# Mutational analysis of a nanobody against a gamma-glutamylcyclotransferase family protein

The surface this nanobody covers is made of several β-strands and their neighboring loops and helices, with hydrophobic side chains lying among polar groups and exposed backbone. It belongs to a gamma-glutamylcyclotransferase family protein from Opitutaceae. All structures here are predicted, and each effect reflects a computed score for the interface, not a measurement.

Target sequence: MTRLFVYGTLKRGCKNHHHIAGQTYLGEARTAGGYRLYDLGDYPGMVAAPDDRDGVTGELWEVDDRALTHLDDFEGVNEGLYLRAPINLVNTTASETASAHTYLYARATAGCAVIGTTWTE

Starting nanobody: QVQLVESGGGLVQAGGSLRLSCAASESTFIIFYMGWFRQAPGPEREFVATINISGGSTYYRNSVKGRFTISRDNAKNTVYLQMNNMKPEDTAVYYCAALAAAVDDPDDNRLYWGQGTQVTVSS

The predicted pose of the binder on its target:
């Protein structure tokens, strides 16, 4: 099982949620500072952003290995669209914050708008 | 542009160890994460390990946890992959990757790749 932070279209109520819906929802979460959210048109991308102090809001899920393999494919990890990477959360969820992971956007953000902290649909 | 140079690949017997190195040779970039991917015979490159360069947190593919260790030397912009108790299924070309941005455009995160280094584990 892997703890996965999702901040975009995989969230409950968002258009691609069905890819994670069979897994275990652990609650709302927020990243530490140093991350910023961009509007990429059809979906958001979270990037490392050294001057950010607000972080990004989202959801923490516990996913099995089969679901994680599917999500990596959906997020284009093999094509370099997103990088799956460890993420620091400020949420007071129990002792397991050191094990959380997320998808970081790994393509150009030039010409894209900053969203602030939260993706909504 | 970030250039990544892998070294330390080669032939090893099952149960043996290898240590890979990846040096980033650019001073006008901020490197946020570095990691290792591998490509066995077949179409897909698979994740192996990543490290957050500033915070030091790490993440591993489940099949390598407890056998592989990623570490960093930030003074040299270098990461290492210590691979212990190697198995034939670890045979692959190993690629270093860095998520980085130019210091003058730090939100434009890009993934940069090394040329790859062959690792072969004989049974």
């Amino acid at each position: 099982m892997t703890r996965l932070f999702v901040y975009g279209t995989l969230k409950r109520g968002c258009k691609n949620h069905h890819h994670i819906a069979g897994q275990t929802y652990l609650g709302e979460a927020r990243t530490a500072g140093g991350y910023r959210l961009y509007d990429l048109g059809d979906y958001p991308g979270m990037v490392a952003a050294p001057d950010d102090r607000d972080g990004v809001t989202g959801e923490l899920w516990e996913v099995d290995d089969r679901a994680l393999t599917h999500l990596d494919d959906f997020e284009g990890v093999n094509e370099g669209l997103y990088l799956r990477a460890p993420i620091n959360l400020v949420n007071t969820t129990a002792s397991e914050t050191a094990s959380a992971h997320t998808y970081l956007y790994a393509r150009a953000t030039a010409g894209c708008a900053v969203i602030g902290t939260t993706w909504t649909e | 542009q970030v250039q990544l140079v892998e070294s330390g690949g080669g032939l090893v017997q099952a149960g043996g160890s290898l240590r890979l190195s990846c040096a980033a040779s650019e001073s006008t970039f901020i490197i946020f994460y570095m990691g290792w991917f591998r490509q066995a015979p077949g179409p897909e490159r698979e994740f192996v390990a990543t490290i957050n360069i500033s915070g030091g947190s790490t993440y591993y593919r489940n099949s390598v946890k407890g056998r592989f260790t990623i570490s960093r030397d930030n003074a040299k912009n270098t990461v290492y992959l210590q691979m212990n108790n190697m198995k034939p299924e670890d045979t692959a070309v190993y690629y270093c990757a860095a998520l980085a941005a130019a210091v003058d455009d730090p939100d434009d995160n890009r993934l940069y790749w090394g040329q790859g280094t062959q690792v072969t584990v004989s049974s």

Residues are numbered sequentially along each chain, not by an antibody scheme. All mutations are in the nanobody, and each mutant is compared with its parent, the best design up to that point.

Mutant 1. Leu99→Gly makes predicted affinity much lower. In the parent, this CDR3 leucine rests against target Leu83, Leu104 and Ala106. Glycine has no side chain to cover that hydrophobic patch and may also loosen the loop. No reliable complex is modelled.

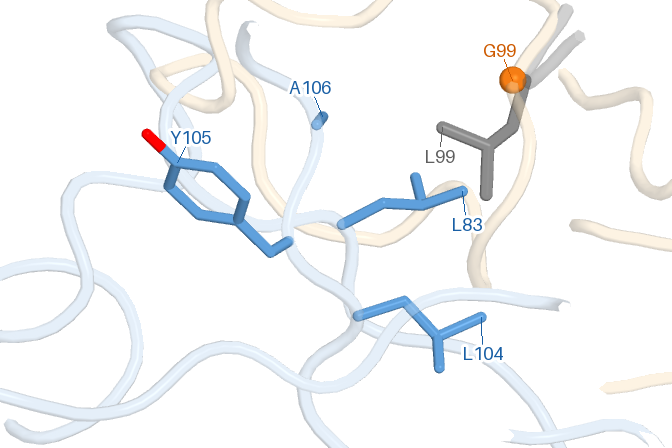
Leu99→Gly overlaid on the parent's pose near target Leu83, Leu104 and Ala106, with the old side chain gray, the new residue orange and the target blue. The close-ups each come from a single predicted structure, whose polar contacts are dashed; a bond that most other predictions lack is treated as absent in the text.

Mutant 2. Thr58→Val/Asn109→Asp is strongly disfavored by the calculation. Thr58 in CDR2 only grazes target Pro86, whereas Asn109 in CDR3 lies against target Val47 and hydrogen-bonds to the Ala48 backbone. Aspartate cannot donate a hydrogen bond and is costly to bury, making it the likelier cause, but the mutant gives no dependable pose to inspect.

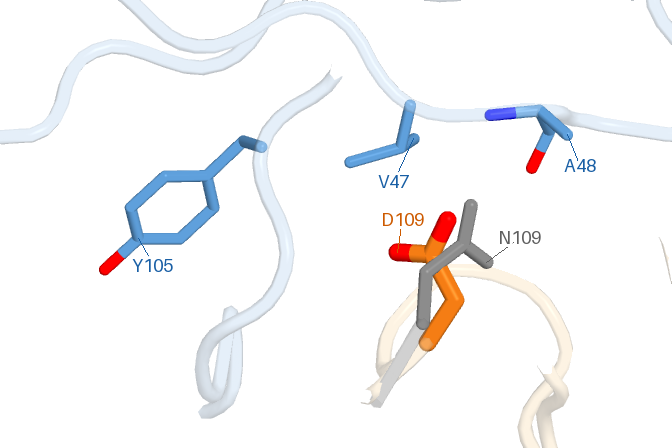
Asn109→Asp overlaid on the parent's pose near target Val47, Ala48 and Tyr105.

Mutant 3. With Tyr59→Asn, predicted affinity is higher. The CDR2 tyrosine contacts target Arg84, Pro86 and His101 and hydrogen-bonds to Arg84. Asparagine gives up Arg84 but still touches the other two and forms a hydrogen bond to His101. A smaller polar group appears to fit this site better. The mutant becomes the parent.

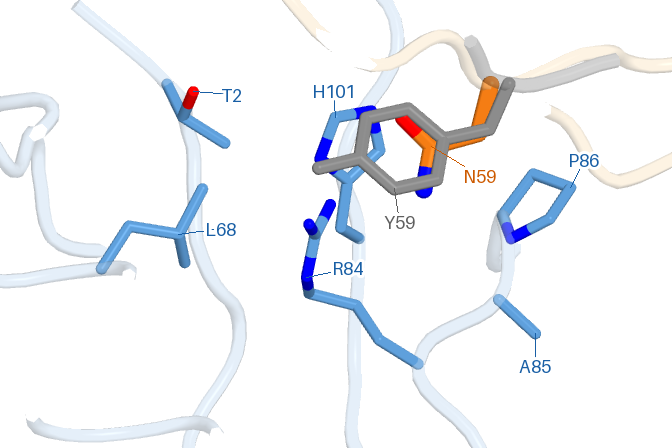
Tyr59→Asn beside target Arg84, Pro86 and His101.

Mutant 4. Thr58→Tyr/Asp107→Trp is far inferior by the score. Thr58 is peripheral, but Asp107 in CDR3 forms a salt bridge with target Arg36 and a hydrogen bond with Tyr38. Tryptophan replaces that carboxylate with a large neutral ring. Either new ring could also crowd the interface, and the model finds no convincing arrangement.

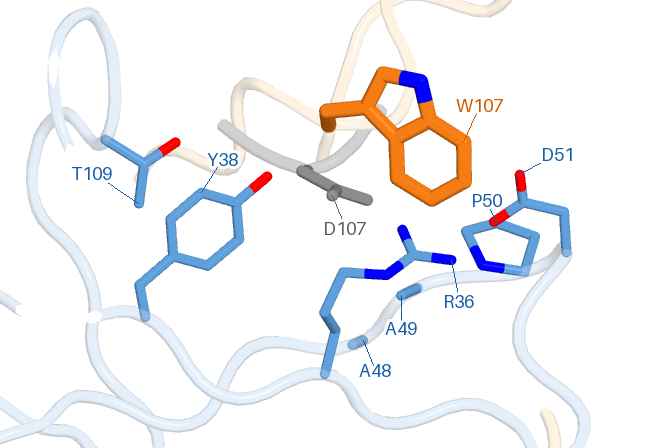
Asp107→Trp overlaid on the parent's pose near target Arg36, Tyr38 and Asp51.

Mutant 5. The calculation strongly disfavors Tyr33→Phe. This CDR1 ring lies against target Ala85, Pro86 and Leu104, while the residue hydrogen-bonds to target Tyr35 and the Pro86 backbone. Phenylalanine lacks only the hydroxyl, yet the docking becomes uncertain, suggesting that those hydrogen bonds help fix the nanobody in place.

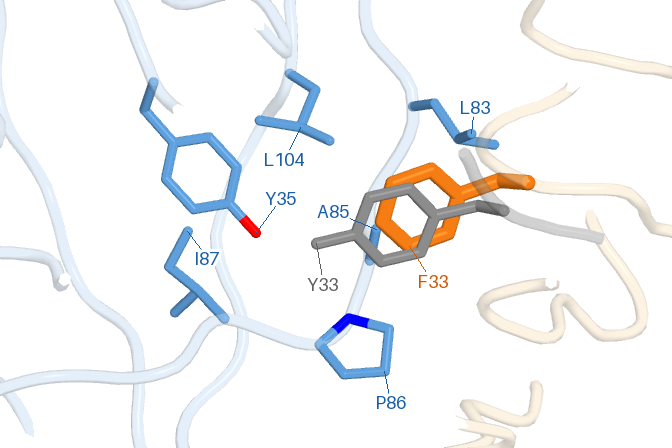
Tyr33→Phe with target Tyr35, Ala85, Pro86 and Leu104.

Mutant 6. Predicted affinity is much lower for Asn59→Tyr/Asn109→Arg. The first mutation undoes the gain of mutant 3, and the second puts a long, charged side chain where an amide meets target Val47 and Ala48. The starting design docks with Tyr59 and this mutant has no reliable pose, which points to a poor fit for Arg109.

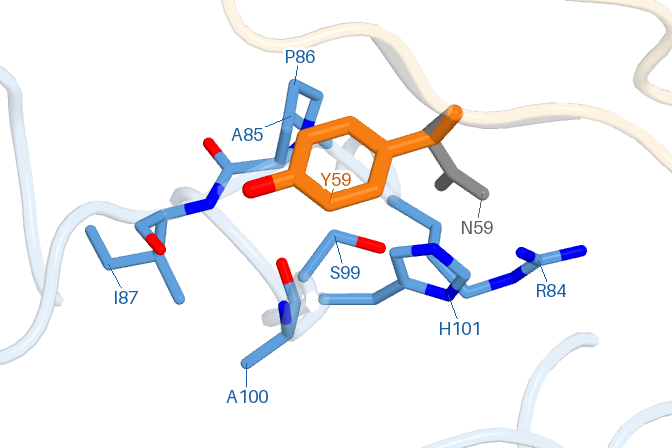
Asn59→Tyr overlaid on the parent's pose near target Arg84, Pro86 and His101.

Mutant 7. Asn59→Ser/Arg110→Asn is superior by the score. Serine keeps a hydrogen bond to target His101, adds one to Arg84 and touches Ala85. In CDR3, Arg110 lies against target Arg107 and Ala108, while asparagine makes little contact. Nanobody framework residue Phe47 also gains contacts with target Val77 and Asn78. Better hydrogen bonding and removal of a positive charge beside an arginine may both help. Both mutations are carried forward.

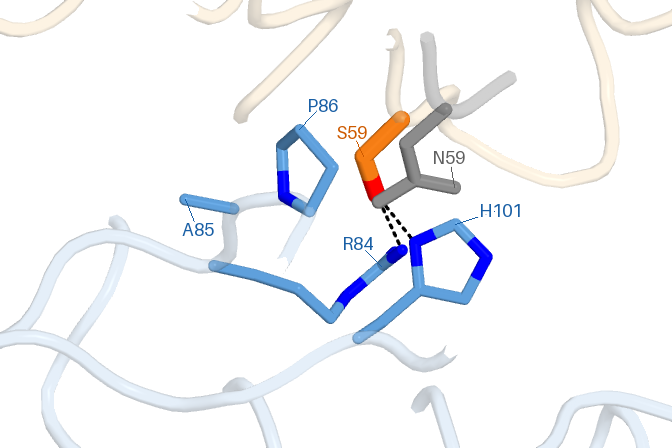
Asn59→Ser among target Arg84, Ala85, Pro86 and His101.

Mutant 8. The calculation favors Asn52→Gln/Pro106→Thr. In CDR2, Asn52 hardly reaches target Tyr35, but glutamine, one methylene longer, hydrogen-bonds to it. In CDR3, threonine meets target Pro50, where the parent's proline makes no steady contact. Nanobody Asn62 gains hydrogen bonds to target Asp65 and Thr69, although CDR3 loses several to the target backbone. Either mutation could account for the gain, and the pair forms the new parent.

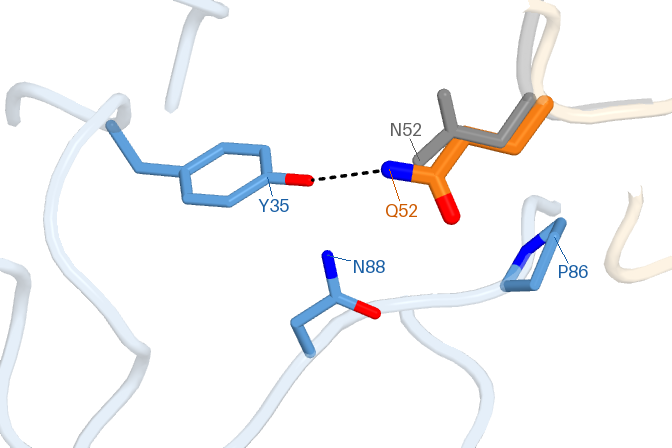
Asn52→Gln near target Tyr35, Pro86 and Asn88.

Mutant 9. Ser59→Tyr/Asn109→Gln gives much lower predicted affinity. Glutamine preserves the contacts with target Val47 and Ala48. Tyrosine keeps a hydrogen bond to target Arg84 but not to His101, and the bond from nanobody Gln52 to target Tyr35 disappears. The ring may displace CDR2, though the longer amide could also contribute.

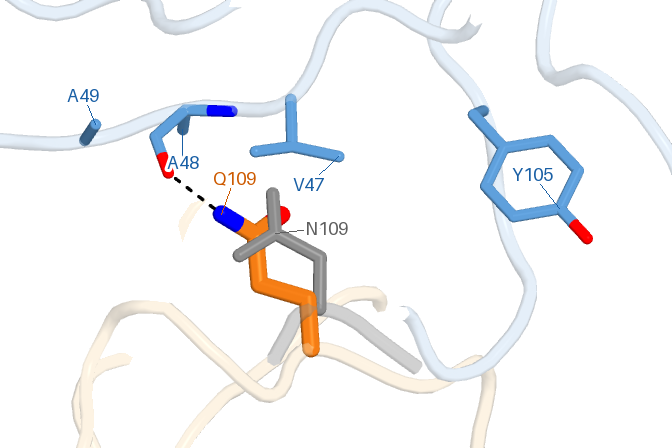
Asn109→Gln beside target Val47 and Ala48.

Mutant 10. By the score, Ser57→Leu/Ser59→Phe is far inferior. Leucine extends this CDR2 contact from target Pro86 to Ile87 and Asn88. Phenylalanine touches target Pro86 and His101 but can make neither of the hydrogen bonds of Ser59, and framework contacts with target Val77 and Asn78 are lost. Added hydrophobic contact seems a poor exchange for these interactions.

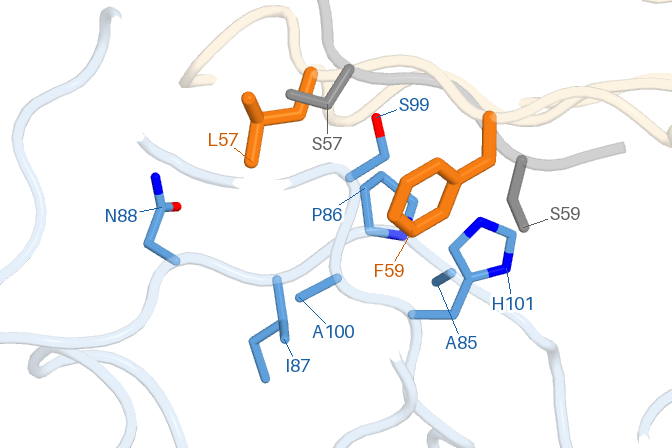
Ser57→Leu/Ser59→Phe near target Pro86, Ile87, Asn88 and His101.

Mutant 11. Thr50→Phe/Asn109→Tyr is heavily disfavored by the calculation. Phenylalanine in CDR2 still touches target Leu83 but loses threonine's hydrogen bond to the Arg84 backbone. Tyr109 bonds to the backbone of target Tyr105 instead of Ala48. Nanobody Gln52 and Ser59 also lose their bonds to target Tyr35 and His101, so the larger side chains may shift the interface.

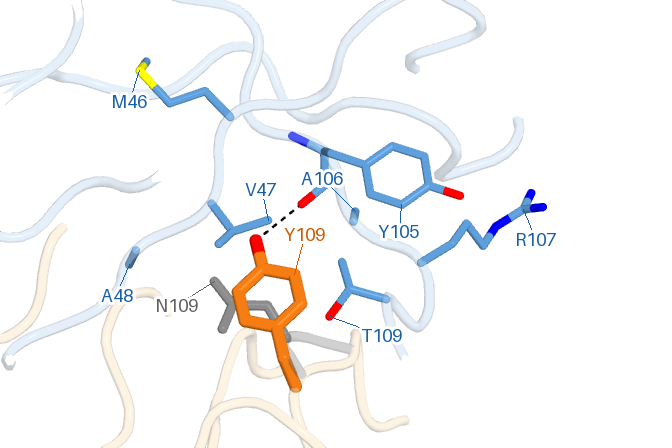
Asn109→Tyr near target Val47, Ala48 and Tyr105.

Mutant 12. For Thr58→Arg/Asp108→Glu, predicted affinity is lower. Arginine remains as peripheral as threonine. Asp108 in CDR3 hydrogen-bonds to the backbone of target Thr109, and glutamate keeps that bond while adding contacts with Ala108 and Ala110. Nanobody Asn110 loses its bond to target Ala108, but the contacts do not clearly explain the decline.

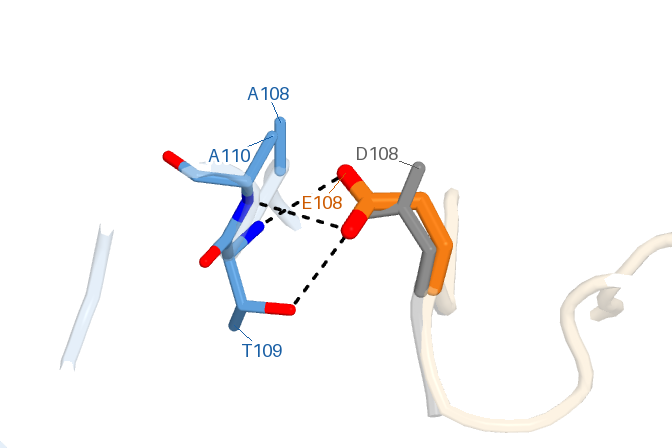
Asp108→Glu beside target Ala108, Thr109 and Ala110.

Mutant 13. Ser59→Tyr/Asp107→Gly proves far inferior by the score. Glycine retains a main-chain hydrogen bond to target Thr109 but loses the interactions with Arg36 and Tyr38. Tyrosine again forfeits the hydrogen bond to target His101, and framework contacts with Val77 and Asn78 disappear. Both mutations plausibly contribute.

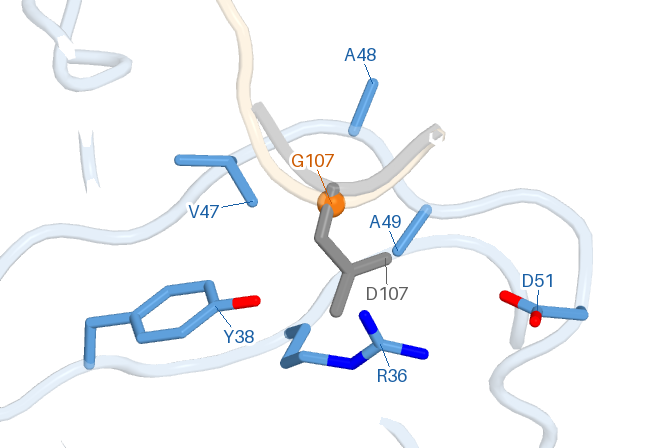
Asp107→Gly near target Arg36 and Tyr38.

Mutant 14. Thr106→Ser leaves predicted affinity essentially unchanged. Both residues touch target Pro50, so threonine's methyl group appears dispensable. The parent keeps Thr106.

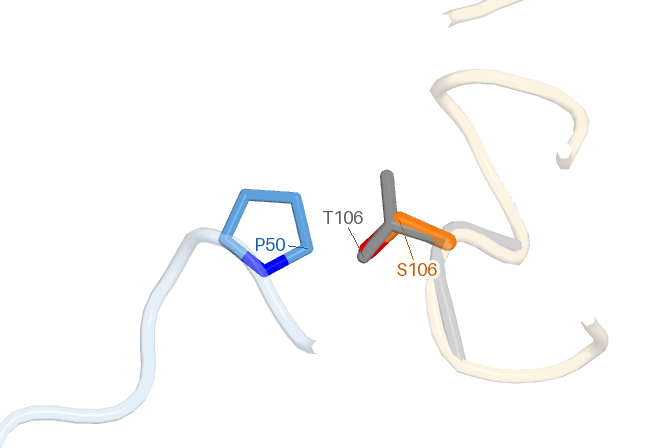
Thr106→Ser beside target Pro50.

Mutant 15. Predicted affinity is far lower with Tyr33→Gly/Asp107→Glu. Glycine loses all of the tyrosine's contacts, including those with target Tyr35 and Pro86. Glutamate still hydrogen-bonds to target Tyr38 but forms no salt bridge with Arg36, despite having the same charge as aspartate. Given mutant 5, the missing tyrosine could be enough to explain the result.

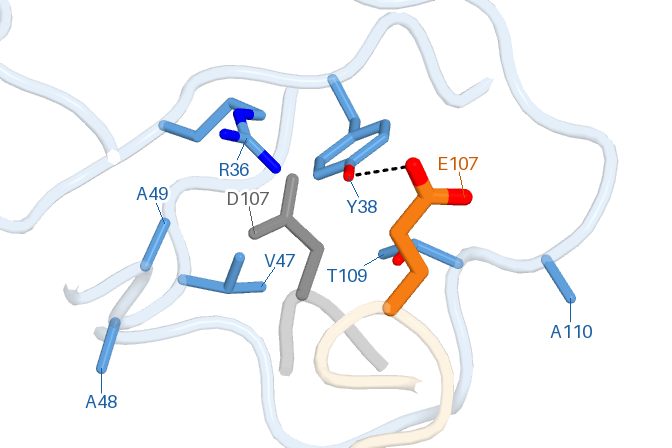
Asp107→Glu near target Arg36, Tyr38 and Thr109.

Mutant 16. The calculation strongly disfavors Thr50→Met/Asp107→Ser. Methionine touches target Leu83 without bonding to the Arg84 backbone. Serine gains main-chain hydrogen bonds to target Thr109 and Ala110 but leaves Arg36 and Tyr38. The new backbone bonds apparently cannot make up for the lost side-chain interactions.

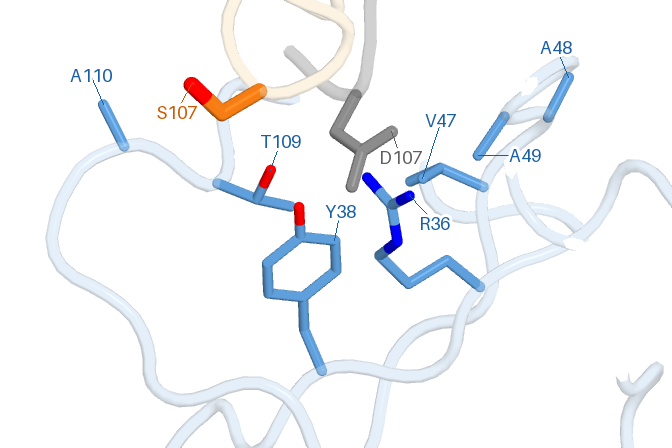
Asp107→Ser near target Arg36, Tyr38, Thr109 and Ala110.

Mutant 17. Thr58→Val/Asn110→Gln is about equal to the parent by the score. Valine, like threonine, only brushes target Pro86 and His101. Glutamine rests against target Ala108 in place of asparagine's hydrogen bond to its backbone. The parent is retained, and the tolerance of Val58 here further implicates Asn109→Asp in mutant 2.

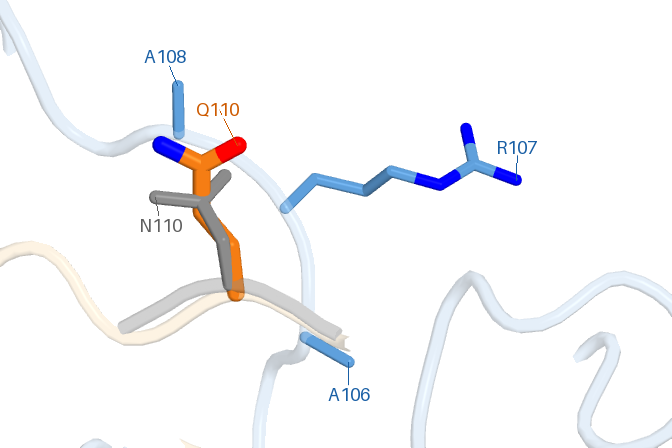
Asn110→Gln near target Ala106, Arg107 and Ala108.

The best design overall is mutant 8, which differs from the start by Asn52→Gln/Tyr59→Ser/Pro106→Thr/Arg110→Asn. Its interface is modelled with confidence, and its predicted affinity is much higher than that of the starting nanobody.

Final nanobody: QVQLVESGGGLVQAGGSLRLSCAASESTFIIFYMGWFRQAPGPEREFVATIQISGGSTSYRNSVKGRFTISRDNAKNTVYLQMNNMKPEDTAVYYCAALAAAVDDTDDNNLYWGQGTQVTVSS

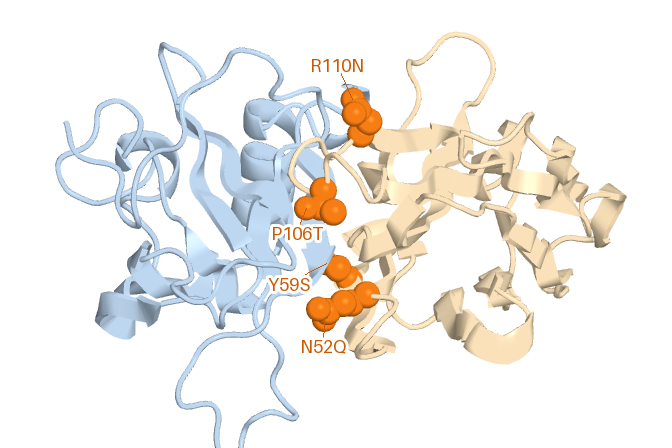
The final complex, with the target pale blue, the nanobody pale orange and the side chains that differ from the start as orange spheres.

Against this target, the predictions favor a hydrophobic center surrounded by well-placed polar groups. The clearest preferences in the nanobody, each shown by a single mutation, are for Leu99 over target Leu83, Leu104 and Ala106, and for Tyr33, whose hydroxyl reaches target Tyr35 and the Pro86 backbone. Position 59 favors a small hydrogen-bonding residue near target Arg84 and His101.

Paired mutations give less certain support to nanobody Asp107 facing target Arg36 and Tyr38, Asn109 against Val47 and Ala48, and Thr50 at the Arg84 backbone. Every mutant that replaces one of these has much lower predicted affinity. Nanobody Gln52, reaching target Tyr35, belongs to a favored pair, and positions 58, 106 and 110 tolerate conservative changes. The predictions argue against stripping side chains from the center, placing aromatic rings at position 59, and trading hydrogen bonds or the salt bridge for extra bulk.